# A nanobody against the biofilm growth-associated repressor

The target was the biofilm growth-associated repressor, a bacterial protein, and the binder was a nanobody, a single antibody domain with three binding loops, CDR1 to CDR3.

Target sequence: MAKKADKTEKPYGDLAAFAEAAECLKTLAHPVRLRFVQLLLHGRYTVGELAEDCGVPDNVASEHLRLMQRCGFFTSEREGRRVYYQVAEAHLADLMKCVESRFLTT

Starting nanobody: QLQLVESGGGLVQAGGSMRLSCAASGFTENMEVGWHRQAPGKQRELVAKILGSYPIYDDSVKGRFTISRDNTKNTVYLQMNSLKVEDTAVYYCAATLFSSKGNRDYWGQGTQVTVSS

The predicted pose of the binder on its target:
């Protein structure tokens, strides 16, 4: 039994899984993409609405959104002539709580 | 097929407190659960919602209402304090199931909350 040791047993690890996780985390490592996560946790938005909030051109916002969708973080739905984005990965909520707690205190 | 059952509504005096419950057959980690309300003659509006450990509140209820989730009981609570006459409405539990194929919404039948002066 390891109760009295200075260390616990080593946790299960998988470097291949960590490599995949690292690529997903790189996709989140951008201020515009983090702001999109925050906004989309609060509601659904079009490309134009997200672009306006962050002060970027629509094509730049679209490129960020496509990256986030490709990783499975966001999904989109067409309603008439508008395309809305929304969160698809529920764990983004806990990530954003961490980000807000550490960096966005009032 | 997810069914949501609200309870805890009723009549309360202004300044009072009330706790609403929303029970389901099962809430998964990829579900956002929350409360909306509809006052007479008004559109339904978000009150509070929670996904994982991340709560979101409408500005009109911040500091007075608290949403919480007990996964062992498959229940979400709305603790409403410092109630105002303006909080009078039918309160609906709602859940959104997130997925890469599109999100799905589920709604309860609603429970009446009446705040008297």

Numbering is sequential along each chain and follows no antibody scheme. The site on the target combined helical residues, including L41, H42, A90, A93, D94, M96, K97 and E100, with strand and loop residues such as G72, T75, V87 and A88. At the start, CDR2 lay against the helices and CDR3 against the strands and a neighbouring loop.

Computation, not measurement, supplied every structure and every verdict on whether binding rose, fell or held steady. Each design was made from, and compared with, the best one so far, called the reference.

## CDR2 and the edges of the interface

The first design, G52D/G102L, gave a predicted loss. Both binder glycines had only grazed the target, G52 at D94 and G102 at T75, and the variant could not be placed reliably. An aspartate beside the target's D94 might be repelled, but either mutation could have been responsible.

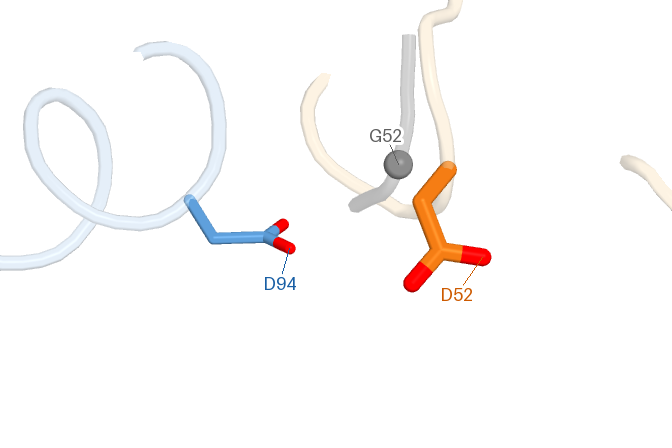
G52D overlaid on the reference pose near target D94, with the old residue in gray, the new side chain in orange and the target in blue. These views use one predicted model apiece and draw its polar contacts as dashes; only those that persist from model to model count as bonds in the text.

I56Q was inferior by the score. The binder's I56, in CDR2, had packed against target H42, whereas glutamine yielded no dependable pose. The histidine ring may be better served by a compact nonpolar neighbour than by a flexible amide.

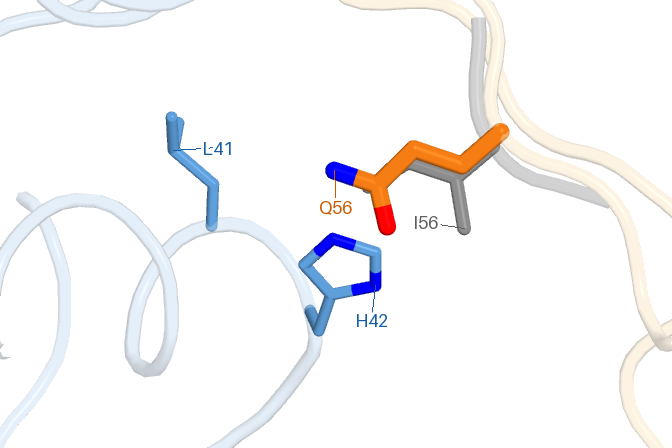
I56Q overlaid on the reference pose beside target L41 and H42.

A predicted loss followed Y54S/N103T. The binder's Y54 had packed against target L41, A93, M96, K97 and E100 and hydrogen-bonded to H42 and E100, while N103 in CDR3 had bonded to the backbone of target V87. Serine is probably too short to span the tyrosine's surface, although the pose was uncertain and the two effects could not be separated.

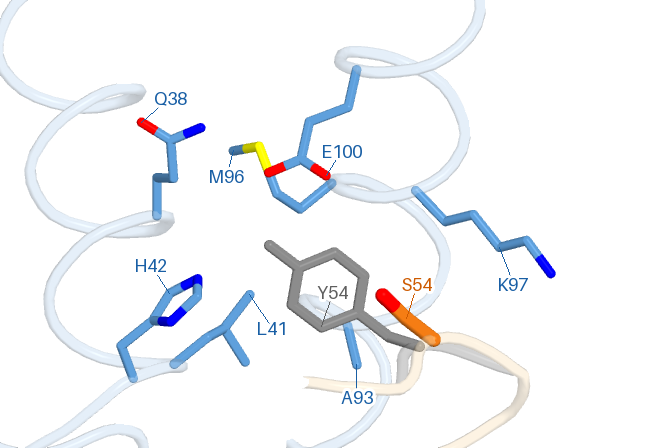
Y54S on the reference pose among target residues including L41, H42, M96 and E100.

E29S/N103I also scored as inferior. E29, in CDR1, had made only glancing contact with target A90 and H91. Isoleucine lacks the amide with which binder N103 could bond to the target's V87 backbone, a possible cause that remained unconfirmed without a trustworthy pose or a single mutant.

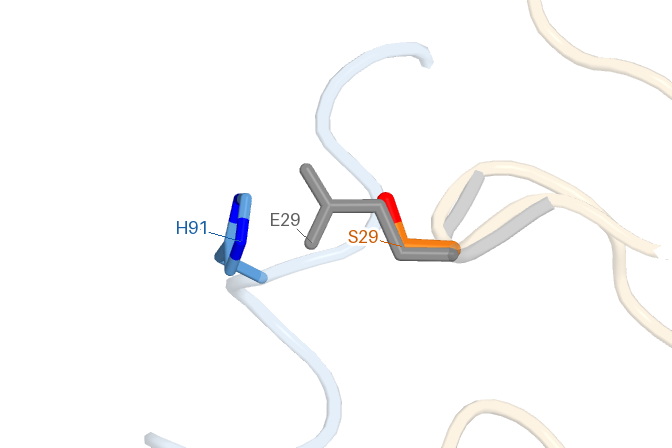
E29S on the reference pose near target H91.

Combining two CDR2 mutations, L51D/I56M, brought a predicted loss. The binder's L51 had rested on target A90 and A93, and its I56 on target H42; the new contacts were unresolved. Alanine side chains offer a carboxylate nothing in exchange for the water it must shed, so aspartate was a plausible culprit, though methionine may have contributed.

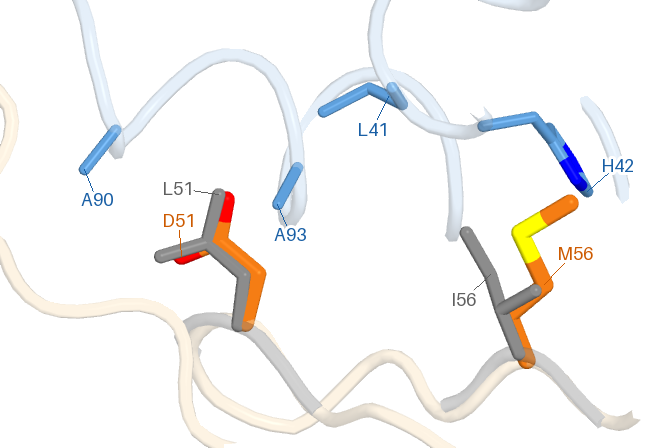
L51D/I56M on the reference pose with target L41, H42, A90 and A93.

G52D/N103T was inferior to the reference by the score, and no clear binding arrangement emerged. It put an acid near target D94 and shortened the side chain that had reached target V87. Both mutations had appeared before, but always with a partner, so their individual costs stayed unknown.

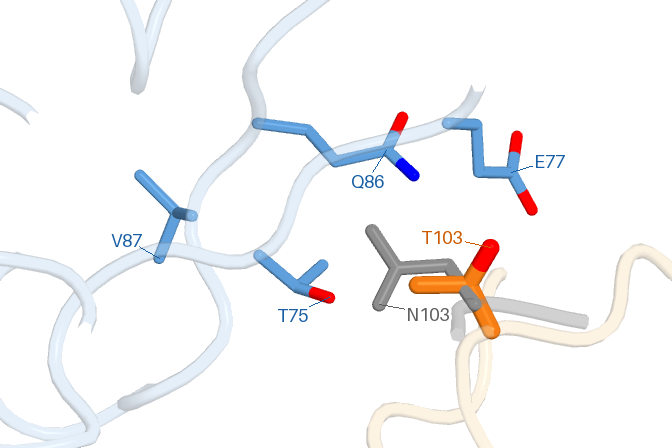
N103T on the reference pose near target T75, E77, Q86 and V87.

On its own, G52K produced a predicted loss. Lysine might have been expected to pair with target D94, which the glycine had scarcely reached, yet the variant had no convincing pose. With designs carrying either charge faring poorly, glycine's small size or backbone freedom may have mattered more than electrostatics.

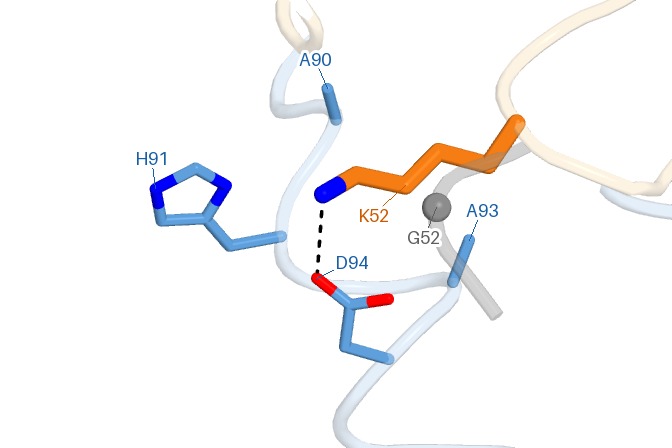
G52K with target A90, H91, A93 and D94.

I56V gave a predicted gain and became the reference. Valine packed against target H42 as isoleucine had, and the binder's Y54 now packed against that histidine too. Valine keeps the branched, nonpolar character with one carbon fewer, which may have let the tyrosine settle closer.

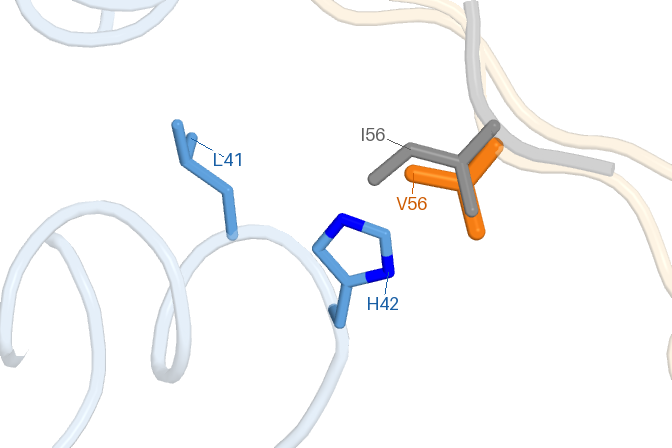
I56V beside target L41 and H42.

## Backbone hydrogen bonds

S100P, in CDR3, caused a large predicted loss. The backbone of binder S100 had hydrogen-bonded to target T75, and the proline variant could not be positioned with confidence. Proline has no backbone NH and restricts the chain's angles, so it may have removed that bond or bent the loop.

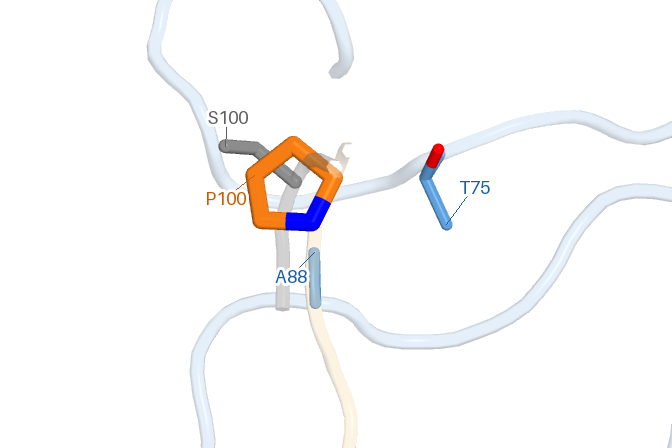
Binder S100P on the reference pose near target T75 and A88.

By the score, K49Q was far inferior. The binder's K49, in CDR2, had hydrogen-bonded to the backbone of target L41 and H42; with glutamine, the pose was in doubt. These target residues lie at the end of a helix, where free carbonyls often welcome a positive charge, and a shorter, neutral side chain was probably a poor substitute.

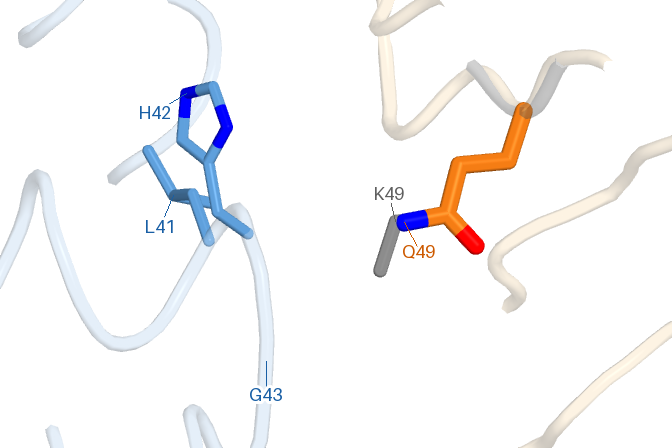
K49Q on the reference pose with target L41, H42 and G43.

## The rim of the helical patch

The CDR2 mutation P55E was superior by the score and joined I56V in the reference. Proline had only brushed target K97, and glutamate made no lasting target contact, so no salt bridge could be credited. Elsewhere, the binder's F98 gained packing against target A90. A more flexible loop might have helped, but the local contacts did not explain the result.

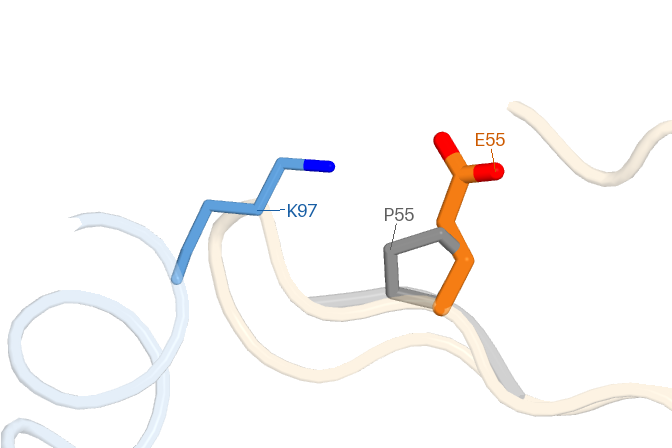
P55E near target K97.

With E32V, in CDR1, came a large predicted loss. The glutamate had hardly touched target L41, yet the variant had no reliable pose. So faint a contact does not account for the outcome, and E32 may instead have supported the nanobody's own loops.

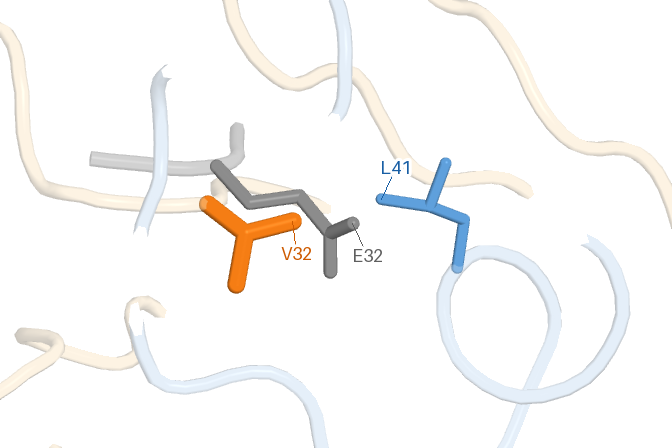
E32V near target L41.

## CDR3 against the target's strands and loops

F98G proved far inferior by the score. The binder's phenylalanine had lain against target A88 and A90, and glycine left the complex poorly defined. Removing the side chain presumably uncovered this small nonpolar surface and may also have loosened CDR3.

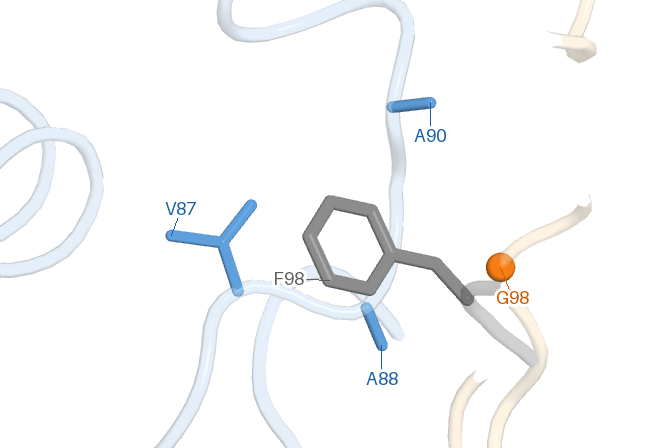
F98G with target V87, A88 and A90.

F98L/S100R delivered a predicted gain, and both mutations were carried forward. Leucine kept the packing against target A88 and A90, so that contact did not require an aromatic ring. Binder S100 had by then been only skimming target T75, whereas R100 bonded to it through the backbone and also packed against target G72. A hydrogen bond between binder E29 and target H91 was lost. Arginine's reach, leucine's fit or both may have outweighed that loss.

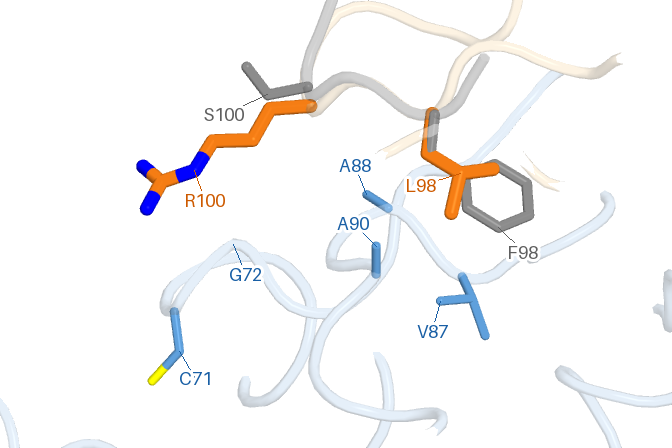
F98L/S100R with target C71, G72, V87, A88 and A90.

## The helical face and its flanks

Y54L/N103P resulted in a large predicted loss, with no credible pose. The binder's Y54 had packed across the helices and hydrogen-bonded to target H42 and E100, while its N103 now only grazed target T75, Q86 and V87. Leucine offers neither a ring nor a hydroxyl, which may explain the result, although proline could also have distorted CDR3.

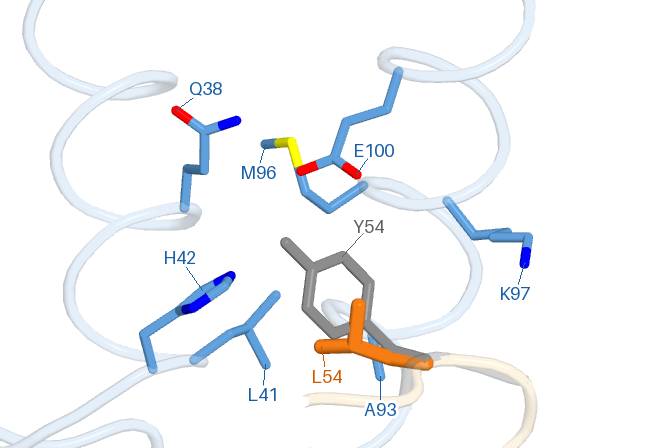
Y54L on the reference pose among target residues including L41, H42, M96 and E100.

Y54D/N103F was likewise far inferior by the score, and its contacts could not be established. Aspartate would replace the binder tyrosine's broad packing with a negative charge near target M96 and E100, probably an unfavourable exchange. The bulky phenylalanine in CDR3 may have added a cost of its own.

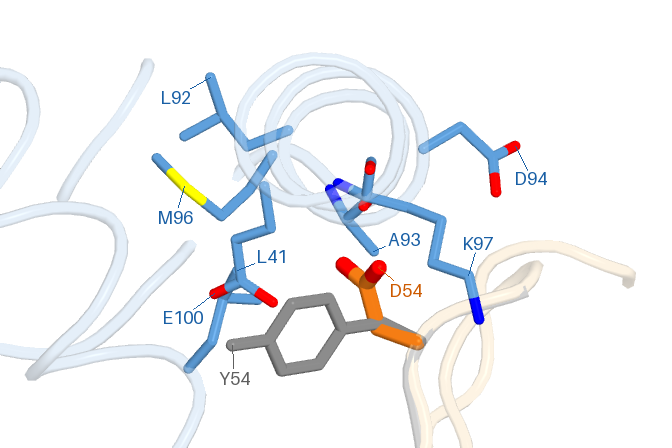
Y54D on the reference pose among target residues including A93, D94, M96 and E100.

G52Y registered a predicted loss. Where glycine had scarcely met target D94, tyrosine packed against target A90, H91, A93 and D94 and hydrogen-bonded to H91. Extra contacts thus did not guarantee a better design. As with the charged replacements, a side chain here may have strained CDR2.

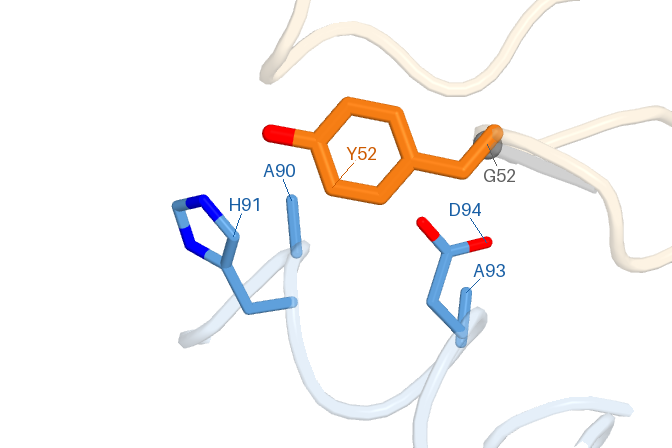
G52Y with target A90, H91, A93 and D94.

N30S, in CDR1, was about level with the reference by the score and was not kept. Asparagine and serine each made only marginal contact with target A90, consistent with a peripheral position that accepts either small polar residue.

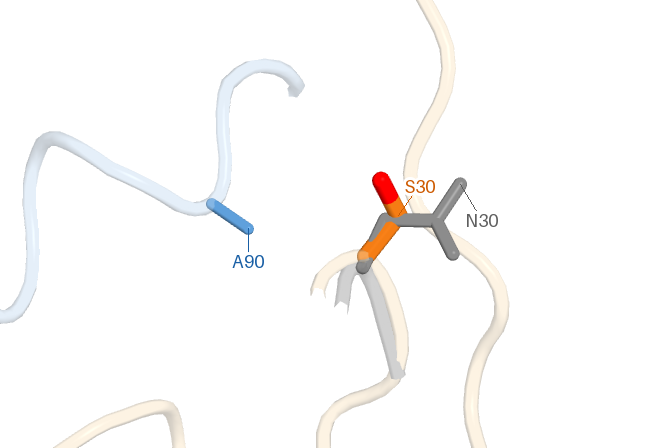
N30S near target A90.

For Y54V, the predicted loss was large. The tyrosine had packed against target L41, H42, A93, M96, K97 and E100, and the valine variant found no settled pose. This mutation stood alone, so the loss could be assigned to binder position 54. Like serine, leucine and aspartate, valine presumably could not combine broad packing with hydrogen bonds to target H42 and E100.

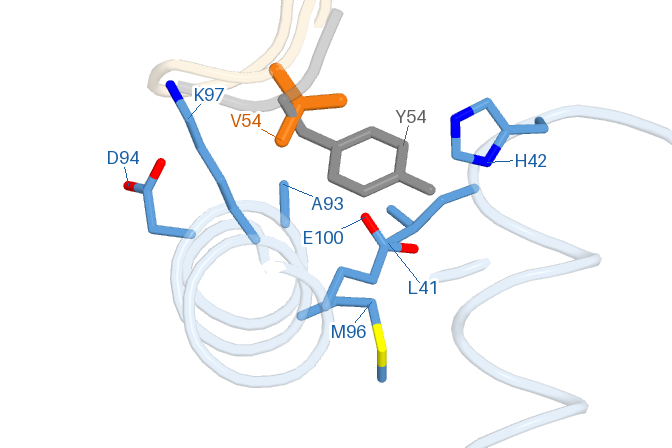
Y54V on the reference pose among target residues including L41, H42, K97 and E100.

## The whole interface

The best design overall carried P55E/I56V/F98L/S100R. It was far superior to the start by the score, and its interface was predicted with moderate confidence.

Final nanobody: QLQLVESGGGLVQAGGSMRLSCAASGFTENMEVGWHRQAPGKQRELVAKILGSYEVYDDSVKGRFTISRDNTKNTVYLQMNSLKVEDTAVYYCAATLLSRKGNRDYWGQGTQVTVSS

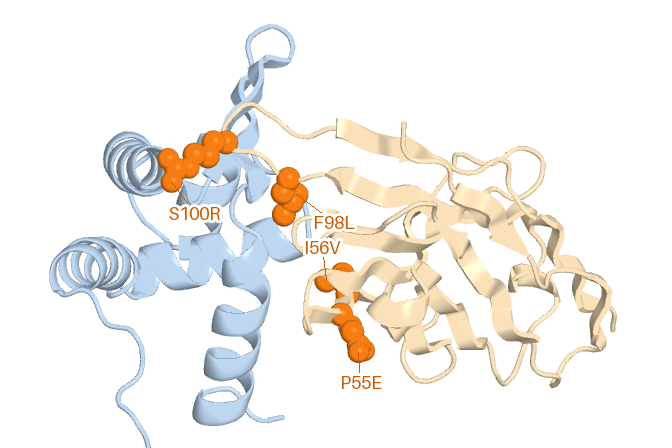
The final complex, with the target in pale blue, the binder in pale orange and the side chains that differ from the start as orange spheres.

On the target's helices, the predictions favoured a CDR2 built around tyrosine at position 54, packing broadly and bonding to target H42 and E100. Around it, they favoured lysine at 49 for the backbone of target L41, a small branched valine at 56 against target H42, glycine at 52, and glutamate over proline at 55. The best design also kept nonpolar L51 against target A90 and A93, and the never-varied S53 hydrogen-bonded to target D94.

In CDR3, the predictions favoured a substantial hydrophobic side chain at 98 over target A88 and A90, and a residue at 100 whose backbone could bond to target T75. Leucine and arginine, tested only as a pair, served best.

The predictions argued against small or aliphatic replacements for binder Y54, side chains at 52, glutamine at 49 or 56, glycine at 98, proline at 100 and valine at 32. Aspartate at 51 and substitutions at 103 also warranted caution, although they were seen only alongside other mutations.